# Designing a minibinder against a WXG100 family protein

The target was a WXG100 family type VII secretion target from Actinomycetes.

Target sequence: MPTFENPAADADEVQAALRALAHATRSIDDPRQVYSVLGSLTSAIASLSQSLHQLAAFHDGEVKKGVWVAGDSRAGRVATYQVSWELHRAGEILRQVSESIASAHNAESRITYTHRDFPDLSEAPHRSAGQGLSL

Starting minibinder sequence: PPFLSDEDQDEMMERLFRLLRAYLDRRRARGPGPDDDDDDDDRTERIFDAFQEALELYASGNLNEDDFDEFMRLFQ

The two are predicted to dock like this:
Amino acid sequence: MPTFENPAADADEVQAALRALAHATRSIDDPRQVYSVLGSLTSAIASLSQSLHQLAAFHDGEVKKGVWVAGDSRAGRVATYQVSWELHRAGEILRQVSESIASAHNAESRITYTHRDFPDLSEAPHRSAGQGLSL
Amino acid sequence: PPFLSDEDQDEMMERLFRLLRAYLDRRRARGPGPDDDDDDDDRTERIFDAFQEALELYASGNLNEDDFDEFMRLFQ
């Protein structure tokens, strides 16, 4: 259950959800599931990109304005800049990933599927709207 | 090339990160731009690559004014 207030707990839920998704997608047999998953992942990756930029912002020059103070050594400043740089860069990479998934999501919407399994081995007419649910 | 003092190098890195943060904020807030898509992604990658080099120079104490001026041009 997302907390919206506890980022560590919410990150744990993301980790669990992604593991579950990796297992569940091994058994997709309905193209509507593919379309739904691609749409959800487009939005999820965009949200993750935003979160990485926000985590990076904690380390930017603004980190020194709260109760916590980073050490004043050069090595500590290098580490702070390194984390911020890596997280900002990762956030931009995720934006491109989200765009690629969105393109796949759009292309998926253009595929017409036909229902092929019948008890009598005979074909039945199939309409493009609404997918057959034979299993 | 003349090396900057530790304090000057610290200030230069702070300025570069402030510019990076402002650049990324503008990318996120900007609506669709007809002429910026591929050029924006290429420029963003160049900025991140330059920051990696700047950080390496800073970590070794070798960030100089010529390097800083070169990095500043990426934000023009």
């Amino acid at each position: 259950m997302p907390t919206f207030e506890n980022p560590a707990a919410d990150a744990d839920e993301v980790q669990a959800a992604l593991r579950a998704l990796a297992h569940a997608t091994r058994s997709i047999d309905d193209p509507r599931q593919v379309y739904s998953v691609l749409g959800s992942l487009t939005s999820a990756i965009a949200s993750l990109s935003q979160s990485l930029h926000q985590l990076a912002a904690f380390h930017d020059g603004e980190v020194k304005k709260g109760v916590w103070v980073a050490g004043d050594s050069r090595a500590g400043r290098v580490a702070t800049y390194q984390v911020s740089w890596e997280l900002h860069r990762a956030g931009e990479i995720l934006r491109q990933v989200s765009e690629s998934i969105a393109s796949a999501h759009n292309a998926e919407s253009r595929i017409t599927y036909t229902h092929r399994d019948f008890p009598d081995l005979s074909e039945a007419p199939h309409r493009s709207a609404g997918q057959g649910l034979s299993l | 090339p003349p090396f900057l003092s530790d304090e000057d190098q610290d200030e230069m890195m702070e300025r570069l990160f402030r510019l990076l943060r402002a650049y990324l904020d503008r990318r996120r807030a900007r609506g669709p731009g007809p002429d910026d898509d591929d050029d924006d992604d290429d420029r963003t990658e160049r900025i991140f690559d330059a920051f990696q080099e700047a950080l390496e120079l800073y970590a070794s104490g070798n960030l100089n004014e010529d390097d800083f001026d070169e990095f500043m041009r990426l934000f023009q």

All structures and outcomes here were computed predictions, not measurements.

## 1. p.Phe17Tyr, p.Leu24Trp and p.Gln52Asn

In the binder's first helix, Phe17 lay against target Tyr81, Ser84 and Trp85, and Leu24 against target His53, His88 and Glu92. Gln52, in the second helix, touched target Trp85. Compared with the starting baseline, the computed effect on binding was flat.

Tyr17 added hydrogen bonds to target Asp60 and Ser84, Trp24 kept only target His88, and Asn52 still reached target Trp85. Gains and losses may have cancelled, and the baseline stayed.

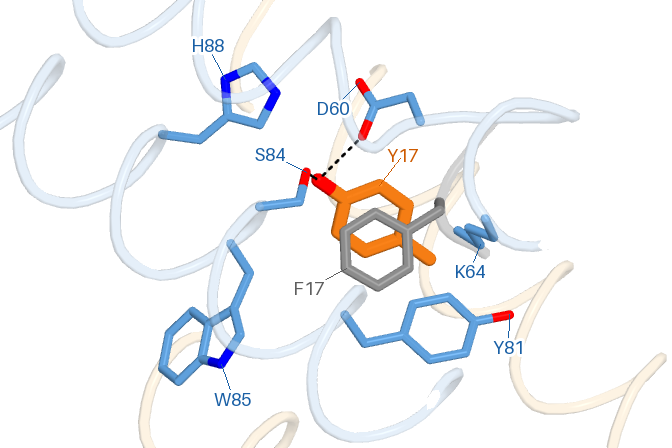
Binder p.Phe17Tyr, with the old side chain gray, the new one orange, and target residues including Asp60, Tyr81 and Ser84 blue. Here and below, any dashes link polar atoms that lie close in one sampled model; the text goes by what most predictions agree on, which may be fewer bonds.

## 2. p.Arg27Tyr and p.Asp41Arg

Binder Arg27, in the first helix, formed a salt bridge with target Glu92 but sat near the positive target Arg95. Asp41, in the second helix, lay near the negative target Glu99. Once both replacements were introduced, the predicted interaction strengthened, and this mutant became the baseline.

Tyr27 rested against target Glu92 and Arg95, hydrogen bonding to the latter, while Arg41 touched target Gln96. Relief of like-charge repulsion plausibly helped, though neither replacement was tested alone.

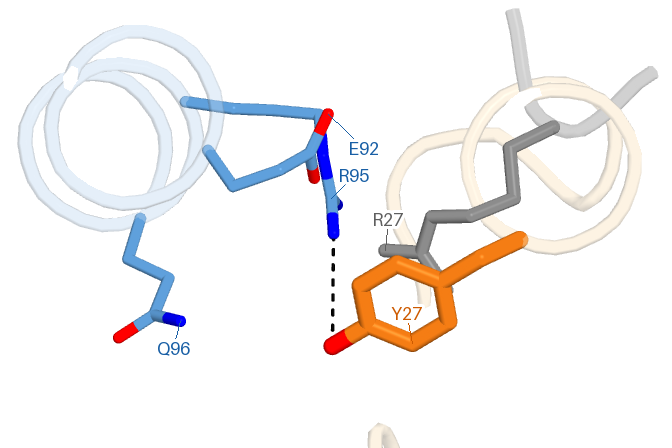
Binder p.Arg27Tyr beside target Glu92, Arg95 and Gln96.

## 3. p.Gln9Phe and p.Phe17Ser

In the binder's first helix, Gln9 grazed target Arg74, and Phe17 now contacted target Asp60, Tyr81 and Ser84. The mutant was predicted to bind far worse than the baseline and was dropped.

It could not be placed reliably on the target, so its contacts were unknown. Serine probably left a gap where the ring had been, but Phe9 may also have contributed.

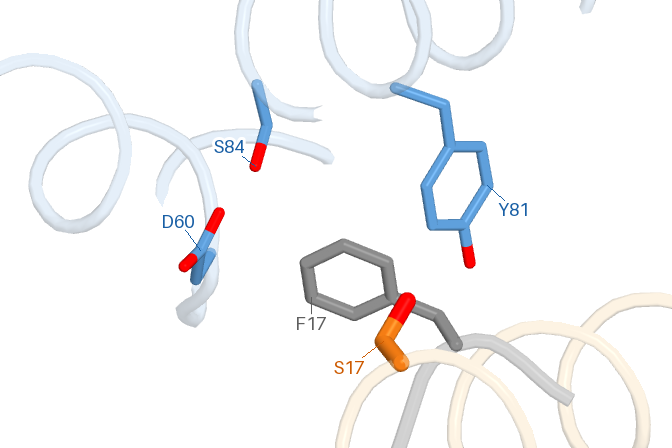
Binder p.Phe17Ser, laid onto the earlier design's pose, with target Asp60, Tyr81 and Ser84.

## 4. p.Glu11Arg and p.Phe17His

Binder Glu11, in the first helix, had no lasting target contact, whereas Phe17 met target Asp60, Tyr81 and Ser84. Swapping in arginine and histidine left predicted binding about as good as the baseline's, and neither was kept.

Arg11 found no partner either. His17 hydrogen bonded to target Asp60 and Ser84 while still touching Tyr81, but binder Glu14 and Arg21 lost salt bridges to target Lys64 and Asp60, respectively, perhaps offsetting the gain.

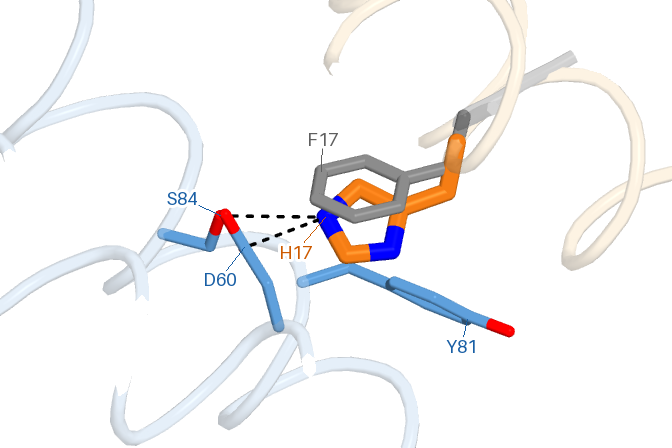
Binder p.Phe17His among target Asp60, Tyr81 and Ser84.

## 5. p.Tyr27Phe, p.Arg41Tyr and p.Ala59Val

Binder Tyr27 contacted target Glu92 and Arg95, Arg41 touched target Gln96, and Ala59, in the second helix, met target Val78. Against the baseline, the computed effect on binding was strongly negative, and the mutant was discarded.

Phe27 no longer lay against target Arg95, although its backbone hydrogen bonded to it. Tyr41 added a hydrogen bond to target Glu99, and Val59 stayed on target Val78. The lost hydroxyl, the lost charge or crowding by valine could each have mattered.

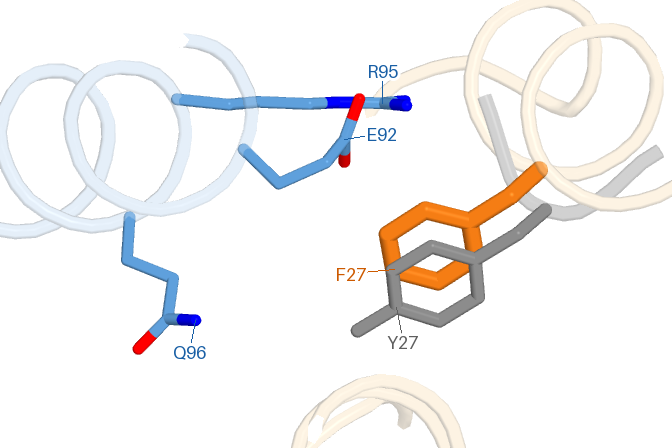
Binder p.Tyr27Phe near target Glu92, Arg95 and Gln96.

## 6. p.Phe17Arg, p.Arg21Ala and p.Phe48Leu

Binder Phe17 touched target Asp60, Tyr81 and Ser84, while Arg21, a helical turn away, paired with target Asp60 and touched His88. Phe48, in the second helix, spanned target Trp85, His88, Arg89 and Glu92. With these replacements, the modelled interaction weakened, so the baseline stood.

Arg17 hydrogen bonded to the backbone of target Asp60, a residue Ala21 scarcely reached. Leu48 kept a backbone hydrogen bond to target Trp85 but rested only on Glu92. Reduced surface coverage was a likely cost.

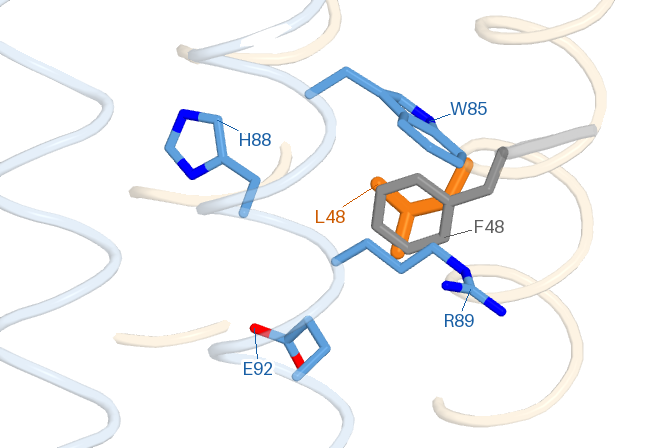
Binder p.Phe48Leu facing target Trp85, His88, Arg89 and Glu92.

## 7. p.Leu4Pro, p.Phe17His and p.Arg21Val

Binder Leu4 lay in a loop without a regular target partner. Phe17 and Arg21 both met target Asp60, the arginine through a salt bridge. This mutant was predicted to bind far better and became the baseline.

His17 hydrogen bonded to target Asp60 and Ser84, Val21 settled against that aspartate, and binder Phe51 gained contact with target Tyr81. Histidine had brought no net gain in mutant 4, so removing a competing arginine may have let its bonds count. Pro4 made no lasting contact but might have stiffened the loop.

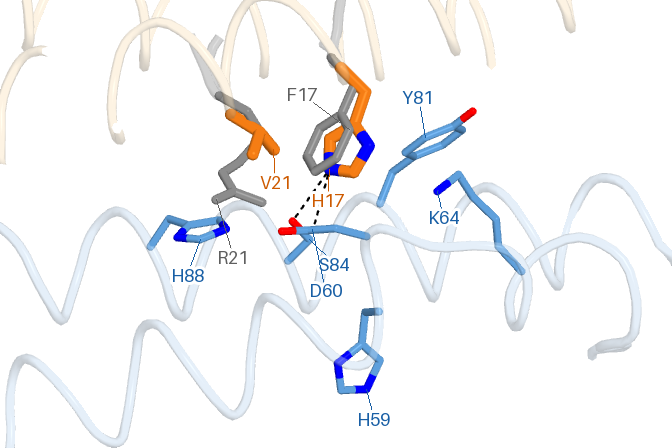
Binder p.Phe17His and p.Arg21Val with target residues including Asp60, Tyr81, Ser84 and His88.

## 8. p.Asp6Gly, p.Phe48Ile and p.Gln52Ser

Binder Asp6, in the first helix, formed a salt bridge with target Arg74. Phe48 covered the patch around target His88, and Gln52 touched target Trp85 and hydrogen bonded to Gln82. Swapping in these residues gave a weaker predicted binder than the baseline, which was retained.

Gly6 lost the salt bridge, Ile48 lost target His88, and Ser52 lost the bond to target Gln82. Each smaller residue gave something up, so the cost may have been shared.

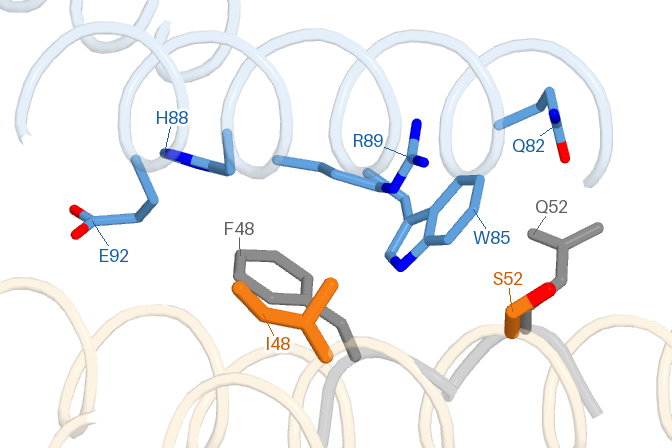
Binder p.Phe48Ile and p.Gln52Ser with target Gln82, Trp85, His88, Arg89 and Glu92.

## 9. p.Leu24Phe and p.Phe48Tyr

Binder Leu24 and Phe48 both touched target His88, with Phe48 also covering target Trp85, Arg89 and Glu92. Computed against the baseline, the pair was strongly negative for binding and was dropped.

Phe24 extended to target Glu92, while Tyr48 lost target His88 and Glu92. Two enlarged side chains may have competed for the same space.

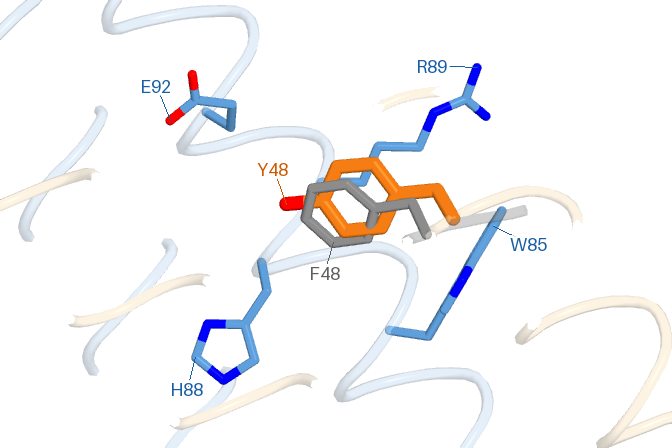
Binder p.Phe48Tyr beside target Trp85, His88, Arg89 and Glu92.

## 10. p.Asp36Arg and p.Phe48Glu

Binder Asp36, in the loop between the helices, sat near the like-charged target Glu99. Phe48 occupied its patch from target Trp85 to Glu92. Once both were replaced, the predicted interaction weakened sharply, leaving the baseline in place.

Arg36 formed a salt bridge with target Glu92 but approached target Arg95. Glu48 paired with target Arg89 yet lost His88, Glu92 and the backbone bond to Trp85. New salt bridges apparently could not repay the loss of a broad aromatic contact.

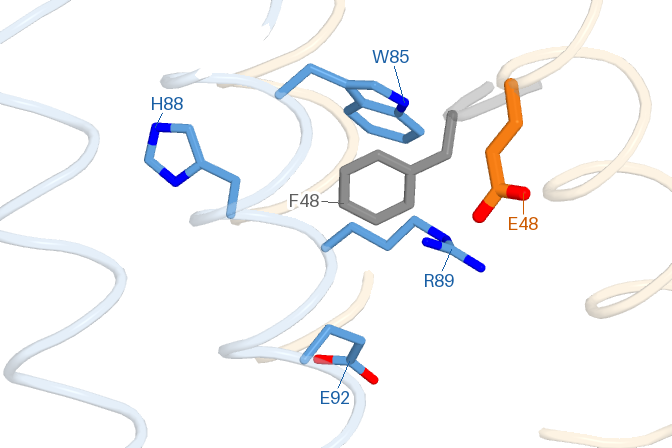
Binder p.Phe48Glu near target Trp85, His88, Arg89 and Glu92.

## 11. p.Met13Val and p.Glu14Gln

In the binder's first helix, Met13 leaned on target Tyr81, while Glu14 hydrogen bonded to that tyrosine and paired with target Lys64. The mutant was expected to bind about as well as the baseline and was not adopted.

Val13 kept the tyrosine contact, whereas Gln14 lost both polar interactions. These may have been worth little, as is common where water competes for charged groups.

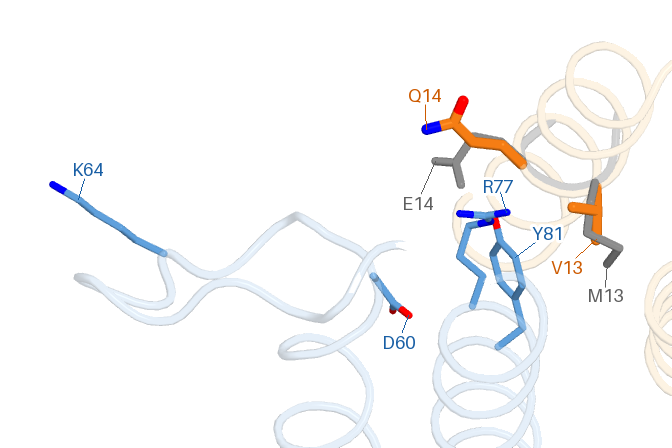
Binder p.Met13Val and p.Glu14Gln with target Asp60, Lys64, Arg77 and Tyr81.

## 12. p.Glu14Tyr and p.Glu45Asp

Binder Glu14 engaged target Lys64 and Tyr81, and Glu45, in the second helix, brushed target Arg89. Swapping in tyrosine and aspartate left a roughly equal predicted binder, so the baseline remained.

Tyr14 only skimmed target Tyr81, and Asp45 had no regular partner. The Glu14 salt bridge again seemed dispensable, although a new one between binder Asp10 and target Arg77 may have compensated.

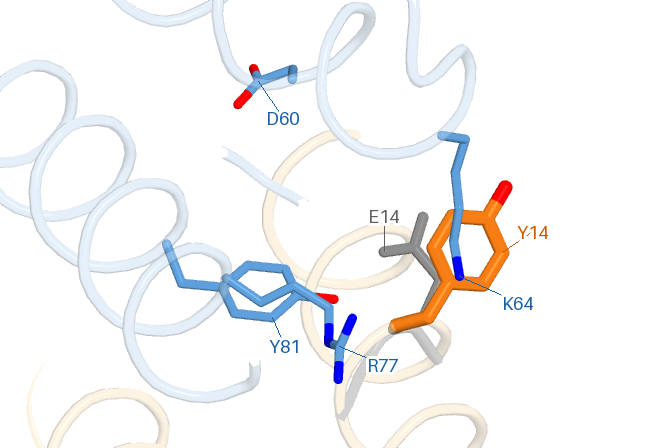
Binder p.Glu14Tyr near target Asp60, Lys64, Arg77 and Tyr81.

## 13. p.Tyr58His and p.Ala59Phe

Binder Tyr58, in the second helix, lay across target Arg74, Val78 and Tyr81 and hydrogen bonded to Arg77. Its neighbour Ala59 touched target Val78. Relative to the baseline, the computed effect on binding was strongly negative, and neither replacement was kept.

His58 retained only its backbone hydrogen bond to target Arg74, while Phe59 still met target Val78. The smaller ring at 58 probably failed to fill the site, though bulk at 59 could also have hurt.

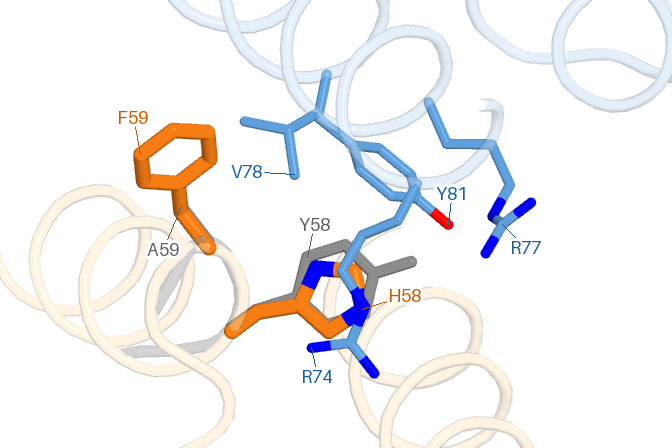
Binder p.Tyr58His and p.Ala59Phe beside target Arg74, Arg77, Val78 and Tyr81.

## 14. p.Tyr27Trp, p.Glu45Arg and p.Phe48Leu

In this baseline, binder Tyr27 rested on target Glu92, Glu45 grazed target Arg89, and Phe48 covered both of those along with target Trp85 and His88. With the replacements introduced, the modelled interaction weakened, and the mutant was set aside.

Trp27 hydrogen bonded to target Glu92, and Arg45 made no lasting contact. Leu48 no longer lay against target Trp85 or His88, suggesting again that leucine covered too little.

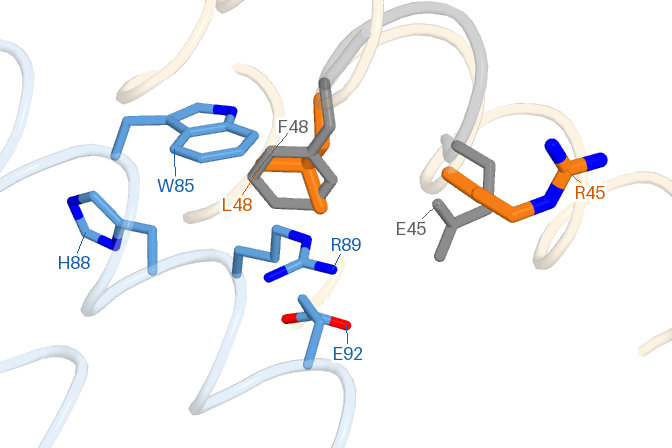
Binder p.Phe48Leu and p.Glu45Arg with target Trp85, His88, Arg89 and Glu92.

## 15. p.Leu20His and p.Tyr58Val

Binder Leu20, in the first helix, just reached target Trp85, while Tyr58 engaged target Arg74, Arg77, Val78 and Tyr81. The mutant was predicted to bind far worse than the baseline and was discarded.

His20 remained marginal, and Val58 kept only the backbone bond to target Arg74. Together with mutant 13, this pointed to a need for the tyrosine side chain, although binder His17 also lost its bond to target Ser84.

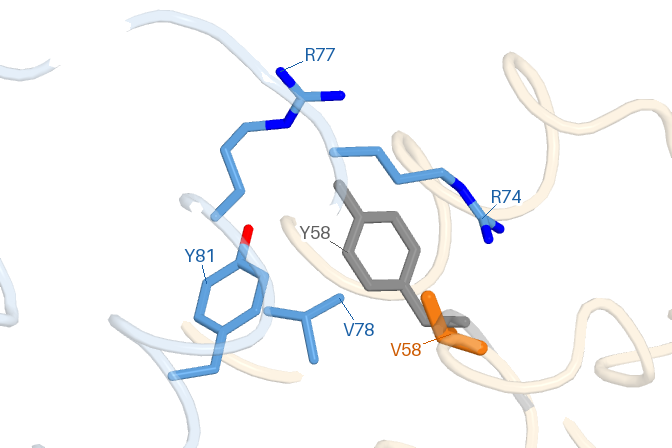
Binder p.Tyr58Val facing target Arg74, Arg77, Val78 and Tyr81.

## 16. p.Phe48Tyr and p.Gln52Val

Binder Phe48 and Gln52 shared target Trp85. The former also covered target His88, Arg89 and Glu92, and the latter bonded to target Gln82. Swapping in tyrosine and valine left a weaker predicted binder, so the baseline held.

Tyr48 gained hydrogen bonding to the target backbone but stopped resting on target His88 and Glu92. Val52 lost the bond to target Gln82. Accommodating the hydroxyl may have shifted the ring, consistent with mutant 9.

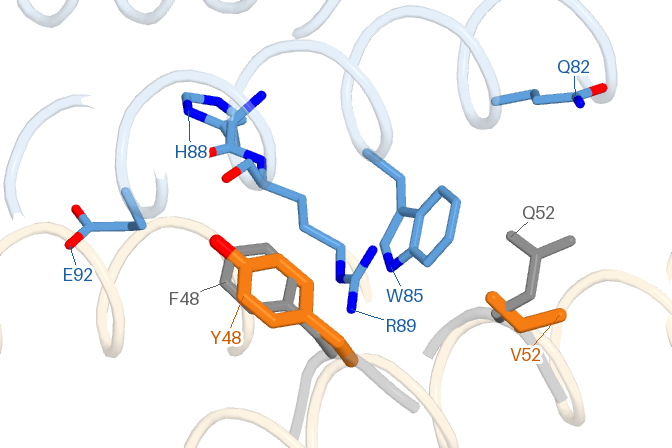
Binder p.Phe48Tyr and p.Gln52Val among target Gln82, Trp85, His88, Arg89 and Glu92.

## 17. p.Tyr27Phe and p.Phe48Thr

Binder Tyr27 touched target Glu92, at one end of the patch under Phe48. Computed against the baseline, these replacements were strongly negative for binding and were not carried forward.

Phe27 kept its contact, but Thr48 touched only target Trp85 and lost the backbone hydrogen bond. The small threonine seemed the likelier cause, though p.Tyr27Phe had also featured in the large loss of mutant 5.

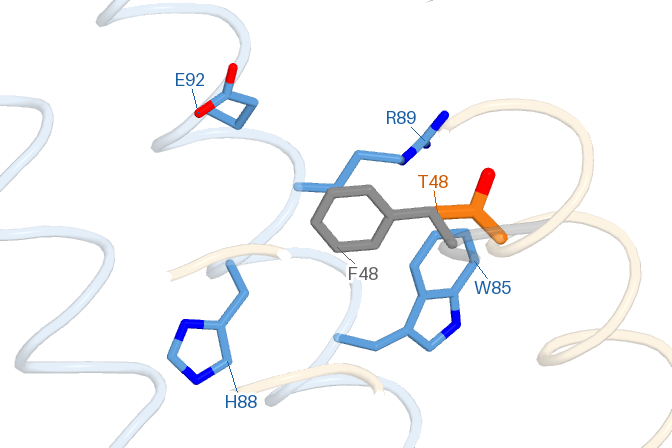
Binder p.Phe48Thr beside target Trp85, His88, Arg89 and Glu92.

## 18. p.Leu20Phe and p.Gln52Arg

Binder Leu20 made only glancing contact with target Trp85, while Gln52 lay against that ring and hydrogen bonded to target Gln82. Once both were replaced, the predicted interaction strengthened, and the mutant became the baseline.

Phe20 and Arg52 both rested on target Trp85, and binder Tyr27 gained a hydrogen bond to target Glu92. Enclosing the tryptophan from both helices may have outweighed the lost glutamine bond. Aromatic and cationic groups both suit an indole ring, and their contributions were not separated.

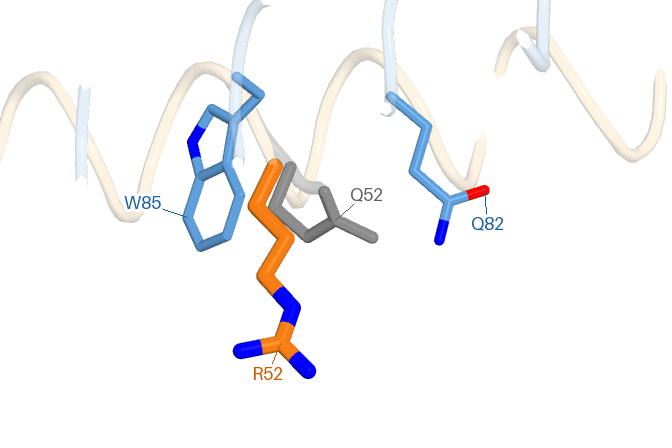
Binder p.Gln52Arg with target Gln82 and Trp85.

## 19. p.Phe3Leu and p.Arg43Lys

Neither binder Phe3, in the opening loop, nor Arg43, in the second helix, consistently touched the target. The mutant was predicted to bind about as well as the baseline, which was kept.

Leu3 and Lys43 also lacked target partners, probably explaining why these conservative replacements mattered little.

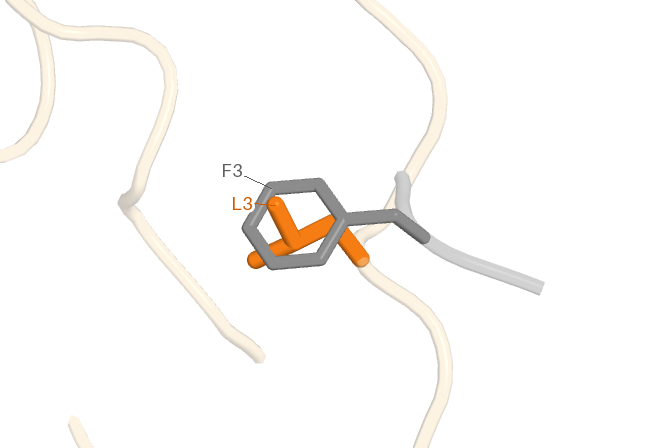
Binder p.Phe3Leu, with no target residue close enough to draw.

## The final design and what the predictions favored

The best design was mutant 18, predicted to bind far better than the start. It carried p.Leu4Pro, p.Phe17His, p.Leu20Phe, p.Arg21Val, p.Arg27Tyr, p.Asp41Arg and p.Gln52Arg.

Final sequence: PPFPSDEDQDEMMERLHRLFVAYLDRYRARGPGPDDDDDDRDRTERIFDAFREALELYASGNLNEDDFDEFMRLFQ

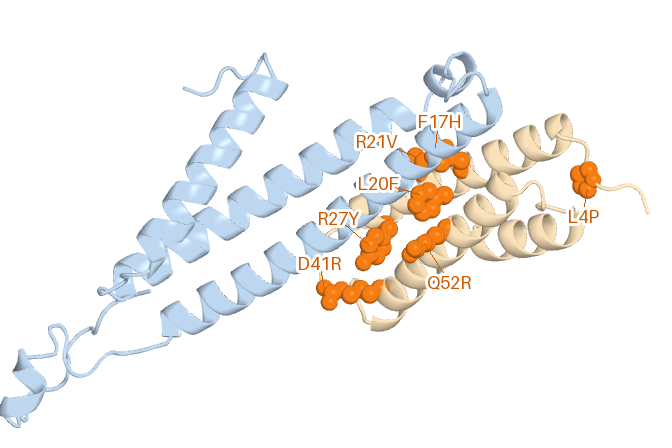
The final complex, with the target pale blue, the binder pale orange and side chains that differ from the start as orange spheres.

The predictions favored broad aromatic coverage of the target's helical surface. Binder Phe48 spanned target Trp85, His88, Arg89 and Glu92, and binder Tyr58 engaged target Arg74, Arg77, Val78 and Tyr81. Every mutant that altered either fared worse, though always with other replacements present. Between them, binder Phe51 and Leu55 supplied hydrophobic contacts that were never varied, and Phe20 with Arg52 was favored around target Trp85.

Near target Asp60 and Ser84, the preferred arrangement was a hydrogen-bonding ring, binder His17, beside a small nonpolar Val21, a pair that arrived together with Pro4. Near target Arg95 and Glu99, binder Tyr27 with Arg41 was preferred to the original arginine and aspartate. Binder positions 3, 11, 13, 14 and 43 tolerated the replacements tried.

The changes to avoid, on these predictions, were shrinking binder Tyr58 and making Phe48 smaller, charged or hydroxylated, even in exchange for new polar bonds. With less certainty, the same applied to serine at binder position 17, phenylalanine at 27 and added bulk at 59.